The problem at this site on TIM50, a mitochondrial import inner membrane translocase subunit from Clavicipitaceae, is to satisfy two kinds of chemistry at once. Its strands need backbone hydrogen-bond partners and greasy side chains, while the neighbouring helices mix aromatic rings with polar groups that are costly to bury unpaired. All structures here are computed, and every change in binding reflects a model's assessment of the interface rather than a measurement.

The target: MRPHAKQFLHYCLETYRLAIWSSARPQNVNNMVSQLLTPAQRGQCVVIWARDKLGLSQADYDARVQVYKRLWKLWNDPHVRASHPDAPDGSRWDQSNTVLVDDSVEKGRTEPYNILPIPEFVGLQAEPANVLPQVHDYLNQLCFQSDVSRFMRETPFSLDPAYTLPLAGKS

The starting minibinder, 81 residues long: LEELFNFLLRILFRRAVEEMDDDDEDDEEKEERLVDIYFKLSKEIRELFKKIDSSFSSLILIVVVVENDDDKSSLLFFSKN

Predicted complex (target, then binder):
């Protein structure tokens, strides 16, 4: 498991709204989510979507094909729309306030400025330092933006190999 | 406002670390605890900012991918095996 995964998801659930969308089959998604989240935390997710939500034909569903997570399907879902705290006032989840965290920029190509790309997790030995703490810091910057997609286009996320938690220093 | 947030996070995190008793922890245990404190303080400062400035209420939907090797697409949290 990637370092700090559970701590990061706990932070996201307490700070933001969290959705899970996997290209895995529903049973596999259930198994993976159960390893990452408590039942209470799972209940806090806006949606937990799997391969059946990708809009694939039966043939493509059963094959290993390139898939795309079209965020507009998420934004237009009635349950997702109702989850916005200000939905009664007409507020919605959209390009200005959504971040997709994914290691595959191709899967989010239809909304390329809403993707926060992180490296694929291949094991502890090859793992870059502080991936999820750096994602945390970047999300904190997005909270001060009126349009996250504009900020992400102008200042893309990238890992800094010199990153440290702010343990010491002046100003 | 962002500069104040970052300043407070740095100062409060440093104080929390200085008060931390880590004499018996190995480096891995210490790192996990440091990250836990850092995320918690970040959340607490955000809650304070929401109370002080009502315009600081930006909501963000985080969409996270969980994958396995059967789908060949993303290994955000689990290694391939």
């Amino acid at each position: 498991m990637r370092p700090h995964a559970k701590q990061f998801l706990h932070y996201c659930l307490e700070t933001y709204r969290l959705a899970i969308w996997s290209s895995a089959r529903p049973q596999n998604v259930n198994n993976m989510v159960s390893q990452l989240l408590t039942p209470a935390q799972r209940g806090q997710c806006v949606v937990i979507w799997a391969r059946d939500k990708l809009g694939l034909s039966q043939a493509d569903y059963d094959a290993r094909v390139q898939v795309y997570k079209r965020l507009w399907k998420l934004w237009n879902d009635p349950h997702v729309r109702a989850s916005h705290p200000d939905a009664p006032d007409g507020s919605r989840w959209d390009q200005s306030n959504t971040v997709l965290v994914d290691d595959s920029v191709e899967k989010g190509r239809t909304e390329p400025y809403n993707i926060l790309p992180i490296p694929e997790f291949v094991g502890l030995q090859a793992e870059p330092a502080n991936v999820l703490p750096q994602v945390h810091d970047y999300l904190n910057q997005l909270c001060f933006q009126s349009d996250v997609s504009r900020f992400m286009r102008e200042t893309p996320f990238s890992l800094d190999p010199a990153y440290t938690l702010p343990l010491a220093g002046k100003s | 406002l962002e500069e104040l947030f970052n300043f407070l996070l740095r100062i409060l995190f440093r104080r929390a670390v200085e008060e931390m008793d880590d004499d018996d922890e190995d480096d891995e245990e210490k790192e996990e605890r440091l990250v836990d404190i850092y995320f918690k303080l970040s959340k607490e400062i955000r809650e304070l900012f929401k109370k002080i400035d009502s315009s600081f209420s930006s909501l963000i939907l985080i969409v996270v991918v969980v994958e396995n090797d059967d789908d060949k697409s993303s290994l955000l949290f689990f290694s391939k095996n």

The binder lays two helices against the target and threads a strand between the target strands carrying R17 and V99. Mutations are always in the binder, and each design is compared with the template, the best sequence so far.

## Design 1: S42A and F56R

S42, in the binder's second helix, hydrogen-bonds to target H136 and N140, and loop residue F56 rests on target C143 and F144. With S42A and F56R, the predicted hold on the target loosens. Alanine has no hydroxyl to offer, and arginine finds no stable partner. Either the lost hydrogen bonds or the lost aromatic packing could be responsible.

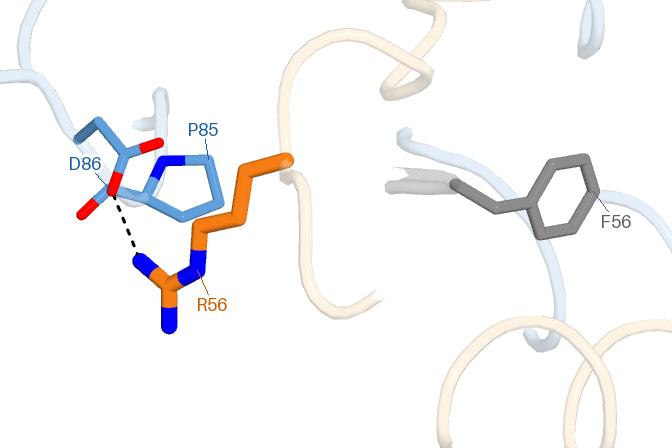
F56R near target P85 and D86, with the old binder laid onto the new pose, the old side chain gray, the new one orange and target residues blue. Dashes in these pictures mark polar contacts in a single prediction; a bond that most other predictions lack is treated as absent in the text.

## Design 2: I62V and K72E

Strand residue I62 packs against target Y16, L18 and L139, while loop residue K72 has no settled contact. Computed against the template, I62V with K72E leaves binding about level. Valine no longer reaches L139 but keeps the backbone pairing with target R17 and A19, which may be what matters more. The glutamate only grazes target N28.

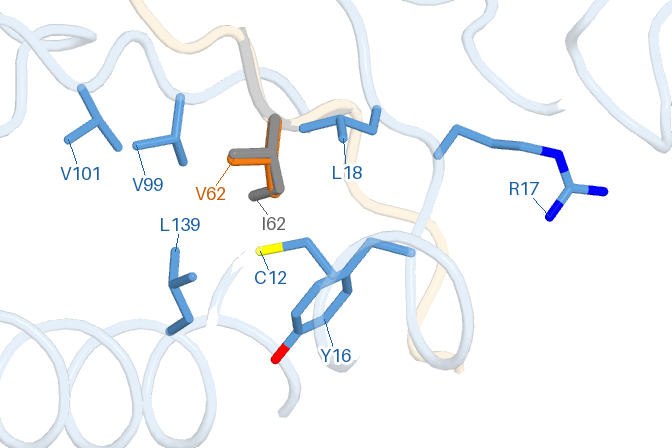
I62V among target Y16, R17, L18 and L139.

## Design 3: F13L and F77H

F13, in the first helix, lies on target L165, P166 and L167, and loop residue F77 on target A5 and L36. One would expect the F13L, F77H variant to bind about as tightly as the template. Leucine keeps P166 and L167, but the pose shifts and histidine merely brushes target R64. New packing elsewhere, including binder L34 on target L165, may compensate.

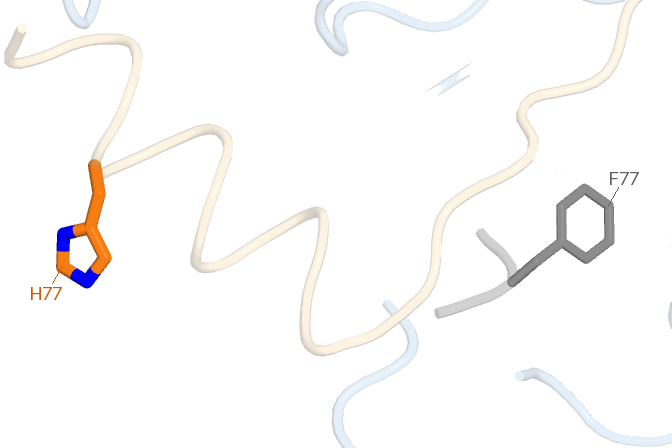
F77H, with the old binder laid onto the new pose and no target residue close enough to draw.

## Design 4: F13L and D69A

F13L again alters the ring lying on target L165 to L167, now alongside D69A at a loop position without a steady partner. If both are made, binding is likely to be comparable. A69 stays unengaged, and binder L34 once more picks up the L165 contact that leucine gives up. A smaller hydrophobe seems adequate at 13.

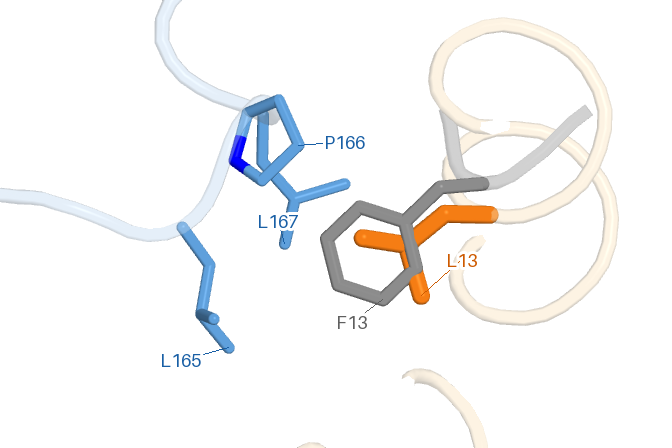
F13L beside target L165, P166 and L167.

## Design 5: E2K and V35L

E2, in the first helix, touches target F144, and V35, in the second, touches target H4. With E2K and V35L, the modelled grip is essentially unchanged. Lysine adds target Q141 and leucine reaches target P133 and L165, but binder F39 loses P133, so the extra bulk may largely redistribute packing.

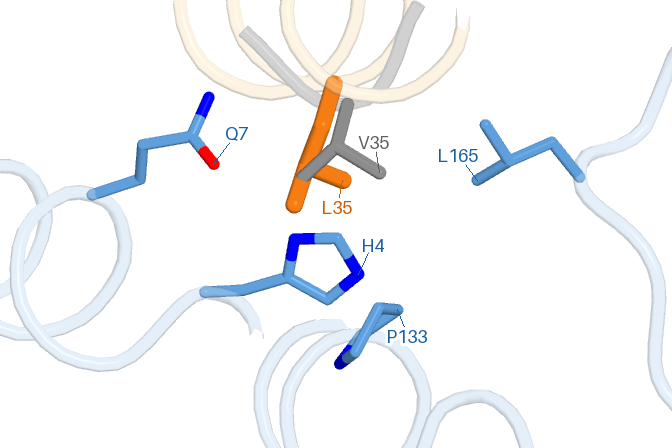
V35L among target H4, Q7, P133 and L165.

## Design 6: E32T and E67D

Helical E32 hydrogen-bonds to target H4 and, through backbone, Q7. Loop residue E67 bonds to target S22 and S23 and forms a salt bridge with target K69. For E32T with E67D, the computed outcome is flat. Threonine loses the H4 bond. Aspartate gives up the S22 bond but keeps S23 and pairs with both K69 and K107 of the target, so either acid appears to suit this basic patch.

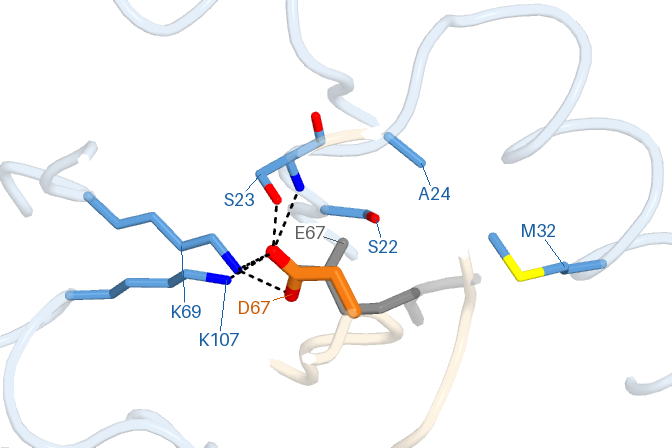
E67D near target S22, S23, K69 and K107.

## Design 7: F5W and V66T

F5, in the first helix, covers target N140 and F144. Loop residue V66 packs on target I20 and M32, with a backbone bond to S22. The F5W, V66T variant is expected to bind much as the template does. Tryptophan covers the same residues, while threonine only skims S22 and M32, suggesting that valine's packing is dispensable.

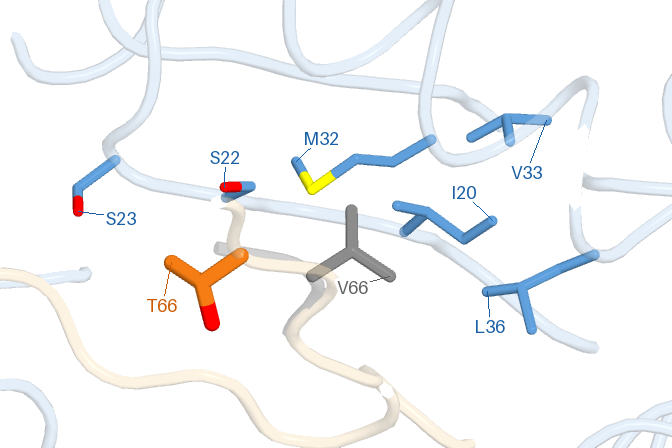
V66T near target I20, S22 and M32.

## Design 8: E32Q

This mutation removes the charge from E32, the partner of target H4 and Q7. With it alone, binding is likely to stay about the same. Glutamine retains the backbone bond to Q7 and drops the bond to H4, which presumably contributes little.

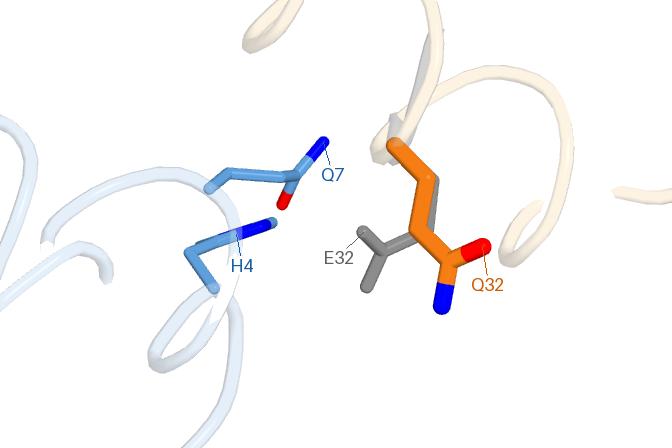
E32Q beside target H4 and Q7.

## Design 9: K72H and L75Q

In the binder's long loop, K72 is unengaged, while L75 packs on target E120 and makes backbone bonds to D103 and F121. With K72H and L75Q, the predicted hold barely changes. Glutamine preserves those contacts, as one might expect when they are mostly backbone. Histidine gains a hydrogen bond to target R64, without evident benefit.

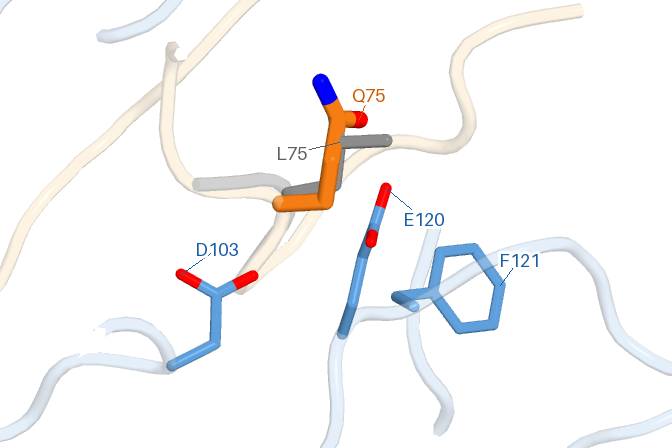
L75Q beside target D103, E120 and F121.

## Design 10: V35A and K80M

V35 sits against target H4, and K80, near the binder's C-terminus, has no lasting contact. Together, V35A and K80M compute as unfavorable for binding. Alanine still touches H4, which now meets binder E32 in place of E31, and methionine gains target L36. Since leucine was tolerated at 35, alanine may be too small, but K80M could equally be at fault.

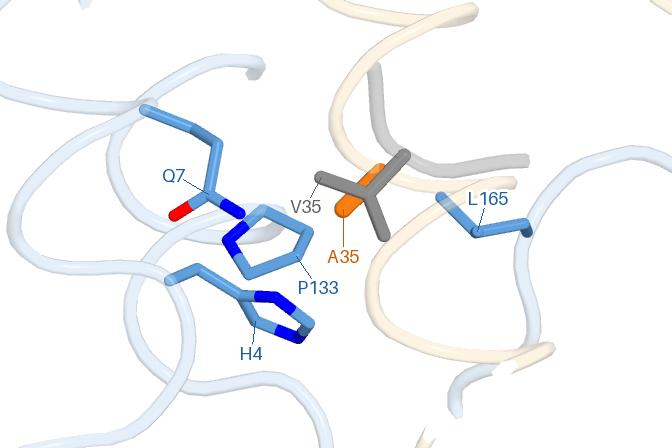
V35A among target H4, Q7, P133 and L165.

## Design 11: L1M and V66G

The binder's N-terminal L1 touches target F144, and V66 rests on target I20 and M32. One would expect the L1M, V66G variant to bind more tightly, and it becomes the template. Methionine keeps F144, while glycine retains only the backbone bond to target S22. The contacts do not explain the gain; glycine may let the loop turn more easily, but the two mutations are not separated.

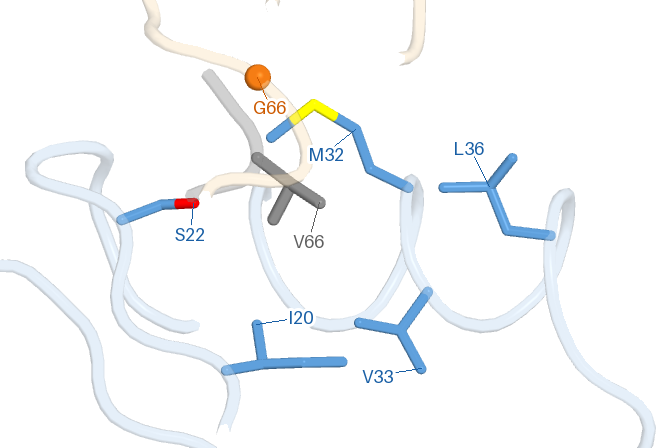
V66G near target I20, S22 and M32.

## Design 12: V64T

In the new template, V64, just past the binder's strand, makes a backbone bond with target V101 and packs on D102. If V64T is made, binding is likely to be better, so it is carried forward. Threonine stays against D102 and hydrogen-bonds to target S22. A hydroxyl on a side chain of valine's shape plausibly suits these polar surroundings.

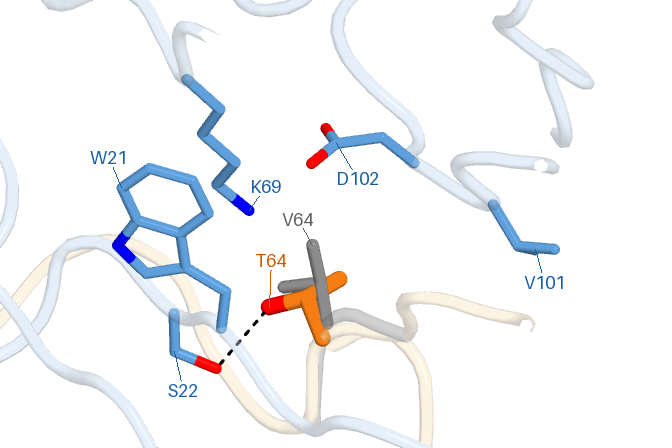
V64T near target S22, V101 and D102.

## Design 13: L9S and Y38Q

Binder L9, in the first helix, only grazes target H136 and N140. Y38, in the second, packs on target H136, D137, L165 and P166 and hydrogen-bonds to D137. With L9S and Y38Q, the predicted hold loosens sharply. Serine makes no stable contact. Glutamine bonds to D137 and target Y163 but abandons L165 and P166, and binder R10 and F13 also lose packing there. The missing ring is the likelier cause, though L9S could also unsettle the binder's helices.

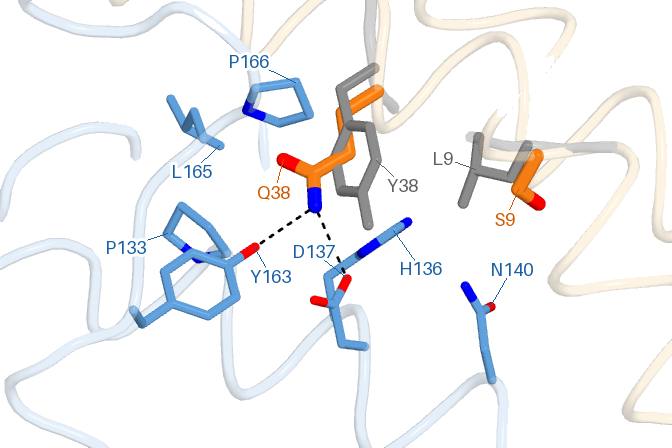
Y38Q and L9S, with target H136, D137, N140, Y163, L165 and P166.

## Design 14: E32P and K72R

E32 here hydrogen-bonds to target H4 and Q7, and K72 still lacks a partner. The computed result for E32P with K72R is roughly neutral. Proline hardly touches either residue, although binder D36 picks up Q7, and arginine sits near the like charge of target R64. Both positions again look permissive.

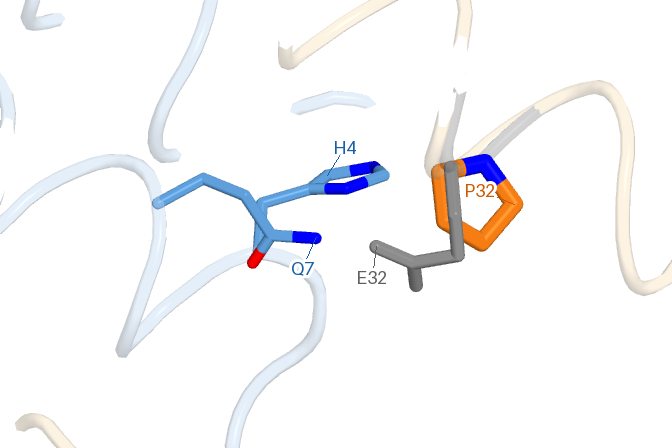
E32P beside target H4 and Q7.

## Design 15: R46K and L75I

R46, in the second helix, packs on target T15 and Y16 and bonds to the T15 backbone. L75 now only brushes target M32 and F121. The R46K, L75I variant is expected to bind more tightly, and both mutations are kept. Lysine hydrogen-bonds to target Y11, Y16 and N140, while isoleucine packs on target V101, D102 and I118 and makes a backbone bond to R2. A compact amine among polar groups and a better-seated hydrophobe are both plausible explanations.

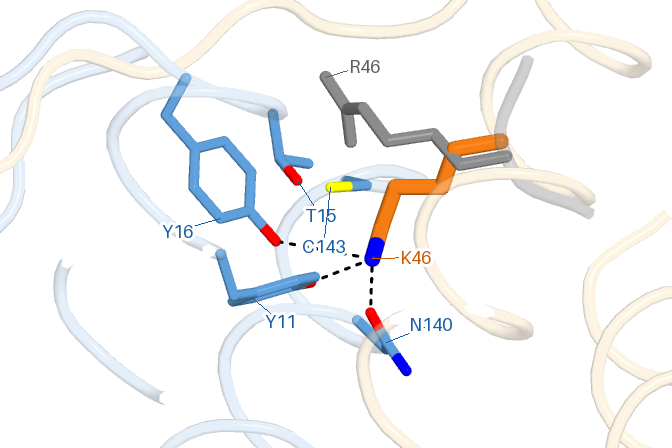
R46K among target Y11, T15, Y16, N140 and C143.

## What the target asks of a binder

Design 15 is the best overall, carrying L1M, V66G, V64T, R46K and L75I. It is predicted to bind far better than the start, with a confidently modelled interface.

Its sequence: MEELFNFLLRILFRRAVEEMDDDDEDDEEKEERLVDIYFKLSKEIKELFKKIDSSFSSLILIVTVGENDDDKSSILFFSKN

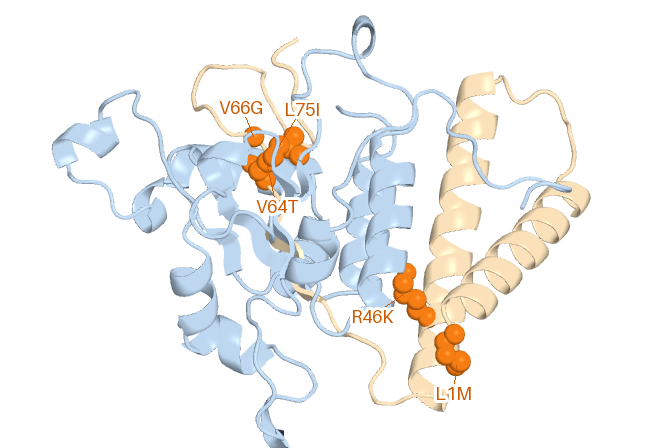
The whole final complex, target pale blue and binder pale orange, with side chains that differ from the start as orange spheres.

The predictions favor a hydrophobic strand at binder positions 59 to 63, paired with target R17 to W21 on one side and N97 to V101 on the other. Its register ends up shifted by one residue from the start, so individual pairings deserve caution. Beyond it, the models favor threonine at 64 (although its S22 bond is absent from the final model), accept glycine at 66, and place an acid at 67 against the target's lysines and isoleucine at 75 against target V101 and I118.

On the helical side, they favor aromatics at binder 38 and 39 around target H136, serine at 42 and lysine at 46 bonding to target N140, and hydrophobes at 5 and 56 on target F144. Binder positions 32 and 72 tolerate varied chemistry. The changes to avoid are those in the pairs predicted to weaken binding: above all Y38Q with L9S, then S42A with F56R, and V35A with K80M.